# Designing a minibinder against a Xanthomonas MobA/MobL protein

The target is a MobA/MobL family protein from Xanthomonas, possibly a single domain of it. The site spans its N-terminal segment, adjoining strands and a neighboring helix. All structures and binding effects described here were computed, and none were measured.

Target sequence: MAIHHTRIKTYSRAKGHSAIAAAAYRGGYLLTDPRSGARHDYRGRAGIIQSRCMAPLGSPAWANDPQALWAAAEAAERRCNSTVCRDFAIALPHELDDPKRWDLTLDIAHRLIERFGFALQASHHRPTKDDPRYFYAHLLATTRRMQASGFSMGASMARRKSNGSVP

Starting binder, 83 residues: EEEEEFEKLKEFLFYRLVFIVVVLSEEDDDDDDDEVFEEDYEEALKYFKKFDPDFLAEFLDFRAIFRRFLDDDDDDEIDFFWR

Modelled complex:
């Protein structure tokens, strides 16, 4: 059984990508880009079992709302060529049922958030006509660390102990 | 037991992603504050030396391939197949 596929996709403004569009597509949401007014409506999309935004302990409550989270993630980037998010698509065993695949997804997502301090949107997808191979966990991660005040202005994916405490 | 295999799957997928996140952080365009992920890198490396040495053999090539992926502006995704 093929649980052995992981795909990494980076989303860059240089290529016209939008974190808001990427999140709407994976989560089956209607999300609106507040800068352009563009609407990304994927509420009718088939194959999305479940989706949830997740953030570090102590994050603002809005980090759990996909509209607010991804609008903030886009607003935190200043350059015209910024990477705005990354998708970690992990093939999941079809032998598990939907709840167990979701538990696996949430466990991995929670541990990544604790380790690296970013926020993410976890989505559980079933195989479709267009991608019939696997169930997937899509972990769409912000490039910046989430703090109590919002996204950090420092380096993306920085650990809490990034102060160089190596003896 | 099924529970033991499920927990092993969780650890396996987690440490694969730790490797990937660390490598992505090393190749970021921003300043050098990402170099402090060496503890995470060594922890994941220790895990795979013990539990999946075939992953490490592919990973030696993976770092080279991944650096080329980051250098190639035409590609924005990469696929990894294990075992």
């Amino acid at each position: 059984m093929a649980i052995h596929h992981t795909r990494i996709k980076t989303y860059s403004r240089a290529k016209g990508h939008s974190a808001i569009a990427a999140a709407a597509y994976r989560g089956g949401y209607l999300l609106t880009d507040p800068r352009s007014g563009a609407r990304h409506d994927y509420r009718g999309r088939a194959g999305i079992i479940q989706s949830r935004c997740m953030a570090p302990l102590g994050s603002p409550a809005w980090a759990n709302d996909p509209q607010a989270l991804w609008a903030a993630a886009e607003a935190a980037e200043r350059r015209c060529n910024s990477t705005v998010c990354r998708d970690f698509a992990i093939a999941l065993p079809h032998e598990l049922d939907d709840p167990k695949r979701w538990d696996l997804t949430l466990d991995i997502a929670h541990r990544l958030i604790e380790r690296f301090g970013f926020a993410l949107q976890a989505s559980h997808h079933r195989p479709t006509k267009d991608d019939p191979r696997y169930f997937y966990a899509h972990l769409l991660a912000t490039t910046r660390r989430m703090q109590a005040s919002g996204f950090s202005m420092g380096a993306s994916m920085a650990r809490r102990k990034s102060n160089g405490s190596v003896p | 037991e099924e529970e033991e295999e499920f927990e092993k799957l969780k650890e396996f997928l987690f440490y694969r992603l730790v490797f990937i996140v660390v490598v992505l952080s090393e190749e970021d365009d921003d300043d050098d504050d990402d170099e402090v992920f060496e503890e995470d890198y060594e922890e994941a490396l220790k895990y795979f030396k013990k539990f999946d040495p075939d992953f490490l053999a592919e990973f030696l090539d993976f770092r080279a391939i991944f650096r080329r992926f980051l250098d190639d502006d035409d590609d924005d995704e990469i696929d990894f197949f294990w075992r």

In the starting model, the binder's first helix lay against the target's helix and strands, and its second helix reached target Arg115. Its C-terminal strand paired with the target strand containing Thr6 and Ile8. Each round altered the working design, the best so far, and only improvements were carried forward.

## Round 1: Leu17→Arg

Leu17→Arg was predicted to destabilize the complex greatly. The binder's leucine had packed against target Phe88, Ile90 and Leu112. No reliable pose emerged for the variant, but burying a charge among these nonpolar side chains would probably be costly.

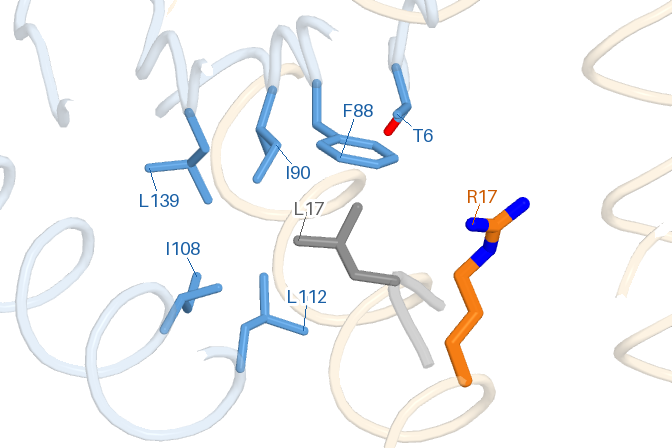
Leu17→Arg overlaid on the earlier pose near target Phe88, Ile90 and Leu112, with the old side chain gray, the new one orange and target residues blue. In every panel, a dashed line is a polar contact in that particular model; a bond that most other predictions lack is treated as absent in the text.

## Round 2: Glu43→Tyr, Ile78→Lys, Trp82→Tyr

With Glu43→Tyr, Ile78→Lys and Trp82→Tyr, predicted affinity was lower and the pose uncertain. Binder Glu43 had formed a salt bridge with target Arg115, while Ile78 and Trp82 had packed and hydrogen-bonded along target Ile8, Thr6 and His4. Lost charge pairing or poorer packing could each have contributed.

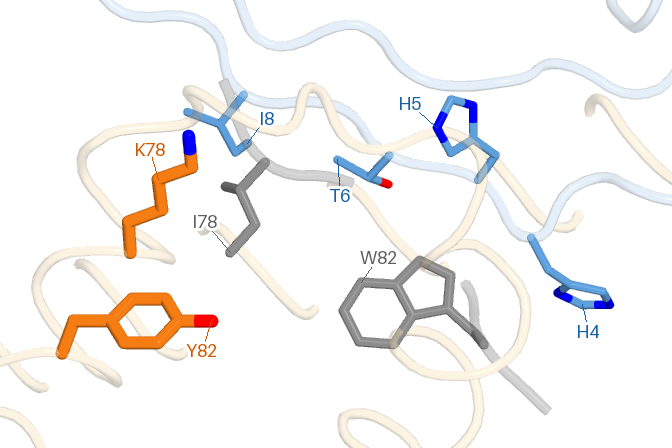
Trp82→Tyr and Ile78→Lys overlaid on the earlier pose beside target His4, Thr6 and Ile8.

## Round 3: Arg16→Tyr, Val18→Glu, Leu24→Trp

Together, Arg16→Tyr, Val18→Glu and Leu24→Trp gave much lower predicted affinity, with no dependable pose. In the binder's first helix, Arg16 had grazed target Ile3, Val18 had rested on target Phe116, and Leu24 on target Arg86 and Phe88. Added charge or bulk may have disturbed this packing.

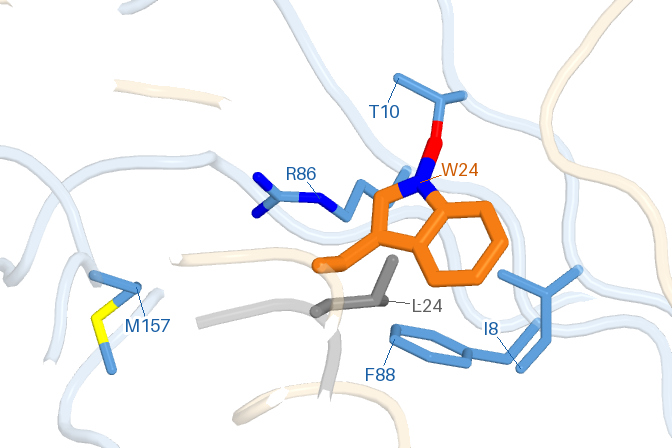
Leu24→Trp near target Ile8, Arg86 and Phe88.

## Round 4: Ile20→Val, Val21→Gln, Trp82→Tyr

Combining Ile20→Val, Val21→Gln and Trp82→Tyr was predicted to destabilize the complex severely and left its geometry unresolved. Binder Ile20 had covered target Ile8 and Phe88, and binder Val21 had met target Phe88, Phe116 and Met157. With the strand-end tryptophan also replaced, no single substitution could be blamed.

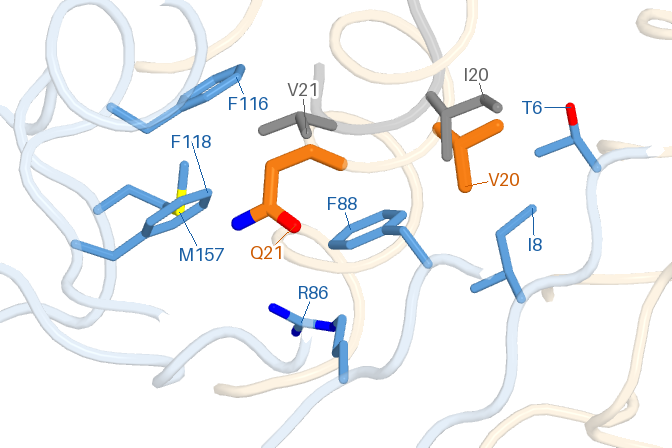
Val21→Gln and Ile20→Val near target Ile8, Phe88 and Phe116.

## Round 5: Leu24→Pro

Leu24→Pro lowered predicted affinity, and the binder could not be placed reliably. Proline lacks a backbone amide hydrogen, so it may have distorted the binder's helix while also giving up leucine's packing against target Arg86 and Phe88.

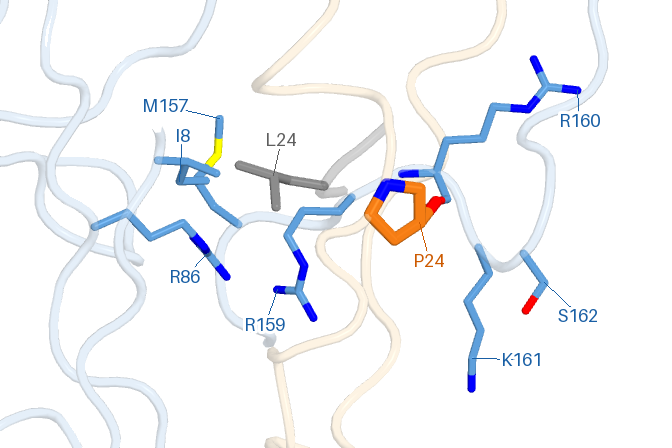
Leu24→Pro near target Ile8, Arg86 and Met157.

## Round 6: Asp30→Phe

Asp30→Phe left predicted affinity essentially unchanged and was not kept. This binder loop position brushed target Ser156 before and Ala155 afterward, apparently too lightly for its chemistry to matter.

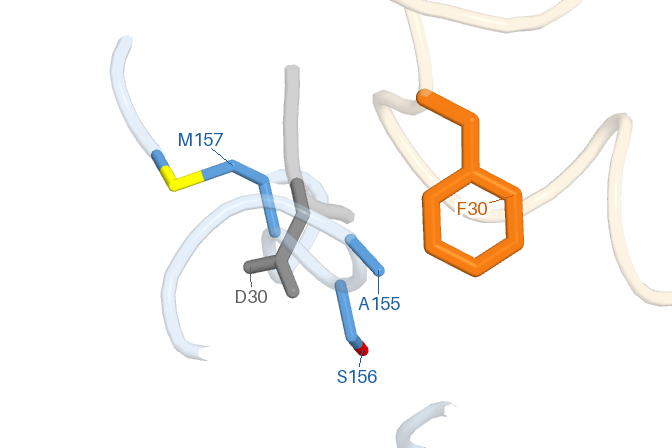
Asp30→Phe near target Ala155 and Ser156, with the old binder overlaid on the new pose.

## Round 7: Phe14→Glu, Asp75→Arg, Phe80→His

Predicted affinity fell sharply with Phe14→Glu, Asp75→Arg and Phe80→His, and no trustworthy pose remained. Binder Phe14 had lain against target Arg111, Leu112 and Arg115. Binder Asp75 had hydrogen-bonded through its backbone to target Lys15, and binder Phe80 had paired with target Thr6 and covered Ile8. Replacing two hydrophobic rings with polar groups was one plausible cause.

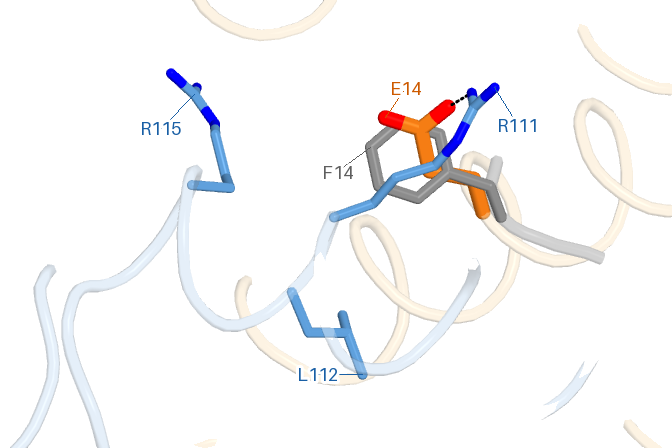
Phe14→Glu beside target Arg111, Leu112 and Arg115.

## Round 8: Phe14→Met, Phe37→Met, Glu77→Leu

The set Phe14→Met, Phe37→Met and Glu77→Leu was predicted to destabilize the complex strongly, without a credible pose. The binder lost its ring at position 14, another against target Phe116 and Ala158, and Glu77's salt bridge to target Arg7. Flexible methionines may replace flat rings poorly, but the effects were not separated.

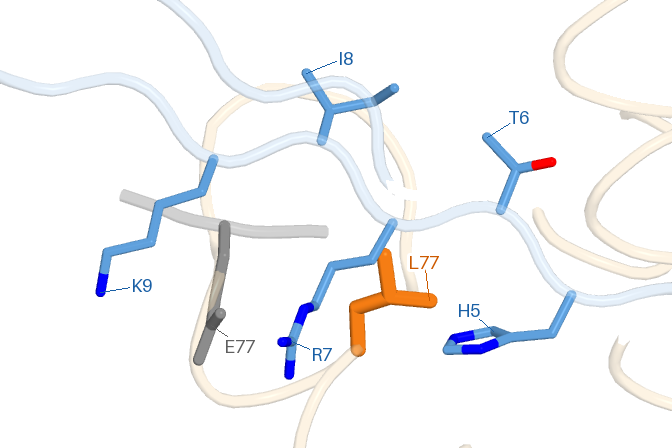
Glu77→Leu overlaid on the earlier pose beside target Arg7 and Lys9.

## Round 9: Leu17→Trp

For Leu17→Trp, predicted affinity was far lower and the pose undetermined. Tryptophan is hydrophobic but much larger than leucine. Taken with the arginine result, this suggested that the space between target Phe88, Ile90 and Leu112 selects for size as well as nonpolar character.

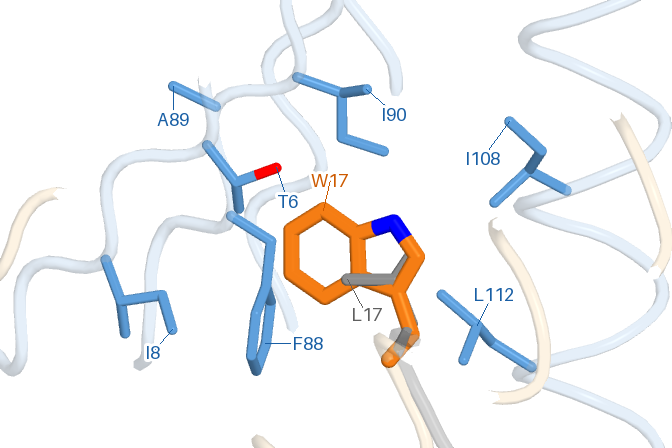
Leu17→Trp among target Phe88, Ile90 and Leu112.

## Round 10: Lys10→Ile, Ile20→Arg, Asp40→Ile

A large drop in predicted affinity followed Lys10→Ile, Ile20→Arg and Asp40→Ile, with no reliable placement. Binder Lys10 had lain against target Leu104 and Asp107, and binder Asp40 had formed salt bridges with target Arg115 and Arg159. Removing those charges, or introducing one beside target Ile8 and Phe88, could account for the loss.

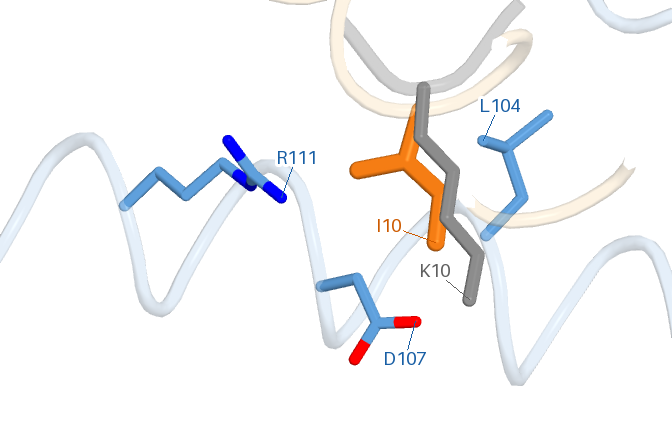
Lys10→Ile near target Leu104, Asp107 and Arg111.

## Round 11: Glu43→Trp

Glu43→Trp was predicted to destabilize the complex, and its pose was uncertain. This substitution alone removed the binder's second-helix glutamate, suggesting that its salt bridge to target Arg115 was worth more than a large ring there.

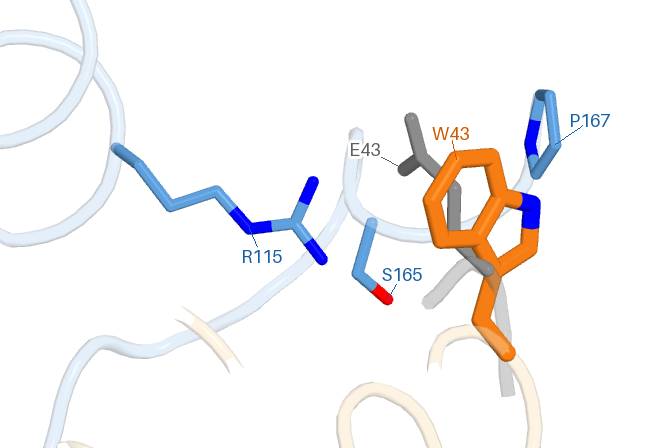
Glu43→Trp near target Arg115.

## Round 12: Phe14→Tyr

Phe14→Tyr was predicted to stabilize the complex and entered the working design. The ring still packed on target Arg111 and Leu112, and the residue now hydrogen-bonded to Arg115, against which binder Val18 also settled. Tyrosine probably suited this partly polar surface by adding a hydroxyl while preserving the ring.

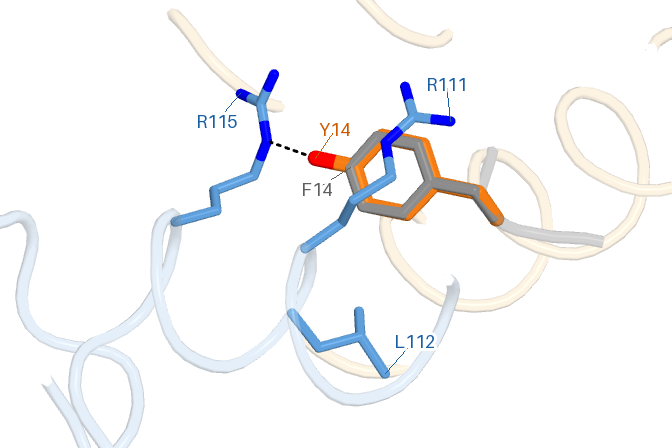
Phe14→Tyr beside target Arg111, Leu112 and Arg115.

## Round 13: Phe12→Asn, Asp28→Arg, Ile78→Val

With Phe12→Asn, Asp28→Arg and Ile78→Val, predicted affinity was much higher, and all three were kept. Binder positions 12 and 28 gave up a contact with target His4 and a faint one with Ser156, respectively. Binder Val78 retained the backbone pairing and packing with target Ile8.

Elsewhere, binder Glu5 and Leu9 engaged target Met1, while binder Leu17 lost contact with target Phe88. A better fit at the target's N-terminus may have helped, but no substitution could be credited individually.

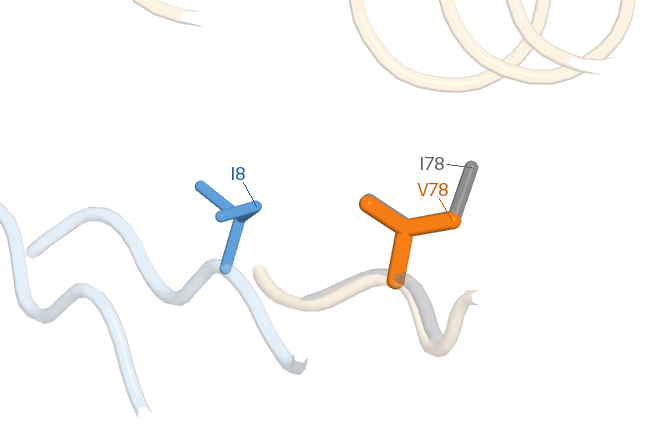
Ile78→Val beside target Ile8.

## Round 14: Glu35→Ala

Glu35→Ala made little difference to predicted affinity and was set aside. Binder Glu35's hydrogen bond to the backbone of target Arg159 disappeared, as did contacts from binder Leu24 to target Ile8 and binder Glu27 to target Arg86. These interactions appeared dispensable.

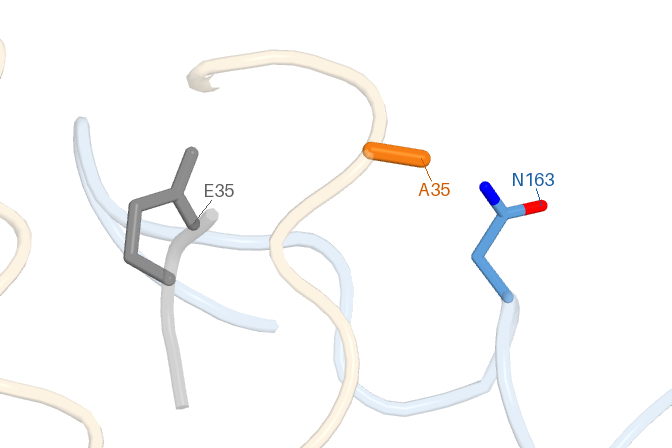
Glu35→Ala near target Asn163, with the old binder overlaid on the new pose.

## Round 15: Val21→Gln

On its own, Val21→Gln was predicted to be roughly neutral and was not adopted. The glutamine kept contact with target Phe116 and exchanged Phe88 for Phe118, while binder Val22 also reached Phe116. This tolerance cast suspicion on the other substitutions of round 4, although the working design had since changed.

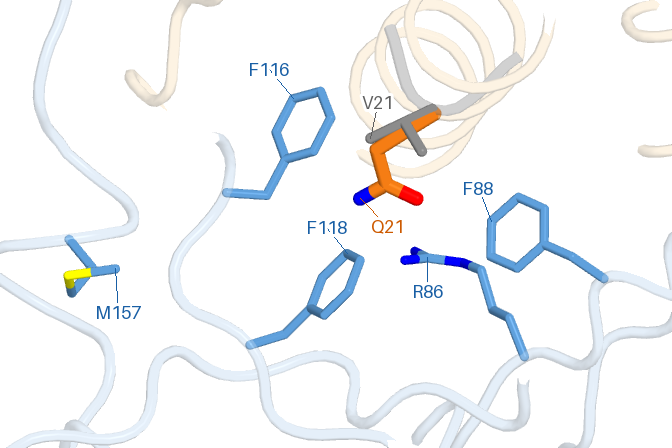
Val21→Gln near target Phe88, Phe116 and Phe118.

## Round 16: Lys10→Asn, Arg16→Met, Phe81→Ser

Lys10→Asn, Arg16→Met and Phe81→Ser together lowered predicted affinity. Binder Asn10 still touched target Leu104 but lacked the salt bridge that lysine had by then formed with Asp107. Binder Met16 packed on target Thr6 in place of arginine's hydrogen bond to the Ile3 backbone, and binder Ser81 traded packing on target His5 for a hydrogen bond. The contacts with target Met1 also vanished, and modest packing gains elsewhere apparently did not compensate.

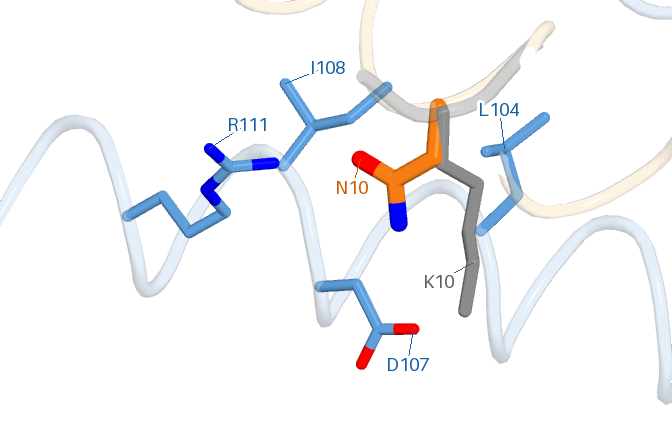
Lys10→Asn near target Leu104 and Asp107.

## Round 17: Glu35→Gly, Glu43→Val, Phe80→Tyr

The combination Glu35→Gly, Glu43→Val and Phe80→Tyr was predicted to destabilize the complex greatly, leaving no convincing pose. Alanine had been tolerated at binder position 35, but glycine can loosen a helix. Valine could not form the salt bridge to target Arg115, and tyrosine added a hydroxyl to a ring that had packed on target Ile8. Any of these might have mattered.

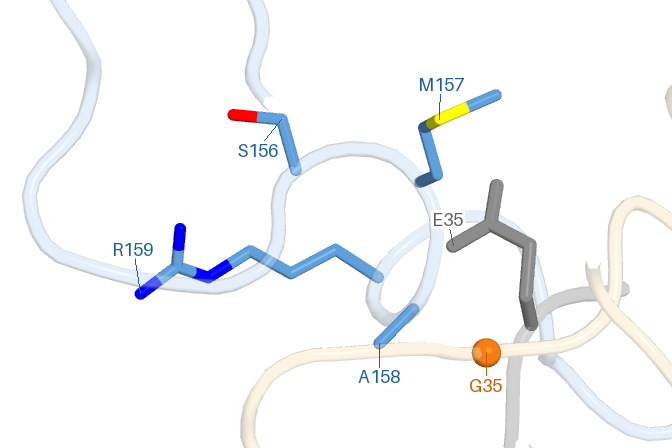
Glu35→Gly near target Ala158 and Arg159.

## Round 18: Val23→Tyr, Glu27→His, Asp73→Pro

Predicted affinity rose with Val23→Tyr, Glu27→His and Asp73→Pro, and the three were retained. Binder position 23 made no lasting target contact before or after, His27 gave up the salt bridge to target Arg86, and Pro73 only brushed target Lys15, losing a backbone hydrogen bond. Further polar contacts to target Lys15, His17 and Asp107 were lost too, so the contacts did not explain the gain.

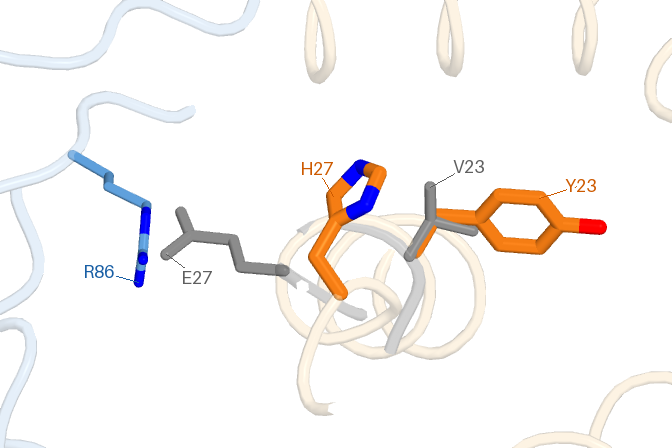
Glu27→His and Val23→Tyr, with target Arg86.

## The resulting design

Round 18 gave the best design, with a confidently modelled interface and much higher predicted affinity than the start. It carried Phe12→Asn, Phe14→Tyr, Val23→Tyr, Glu27→His, Asp28→Arg, Asp73→Pro and Ile78→Val.

Final sequence: EEEEEFEKLKENLYYRLVFIVVYLSEHRDDDDDDEVFEEDYEEALKYFKKFDPDFLAEFLDFRAIFRRFLDDPDDDEVDFFWR

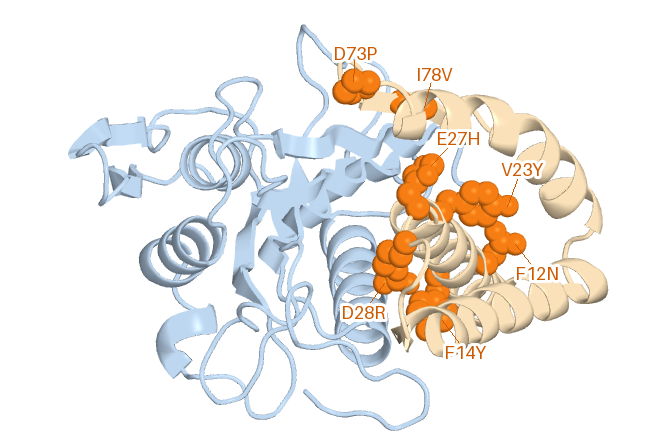
The final complex, with the target pale blue, the binder pale orange and side chains that differ from the start as orange spheres.

## What the predictions favor at this site

The predictions favor a nonpolar helical face, with binder Phe6, Leu9, Leu13, Leu17, Ile20 and Leu24 covering the target surface that includes Ile3, Phe88, Ile90, Leu104 and Leu112. The clearest preferences are a medium-sized aliphatic side chain at binder position 17, tyrosine at 14 and an acid at 43, the last two engaging target Arg115.

The favored models also keep binder Glu11 and Asp40 opposite target Arg111 and Arg115, and acids at binder positions 76, 77 and 79 opposite target Lys9 and Arg7. Binder Val78, Phe80 and Trp82 pair by backbone with target Ile8, Thr6 and His4. None of these positions was tested alone, so their side-chain requirements are less certain.

Binder positions 21, 30 and 35 each tolerated a substitution. The predictions argue against charge or bulk at position 17, proline at 24 and hydrophobic replacements for Glu43.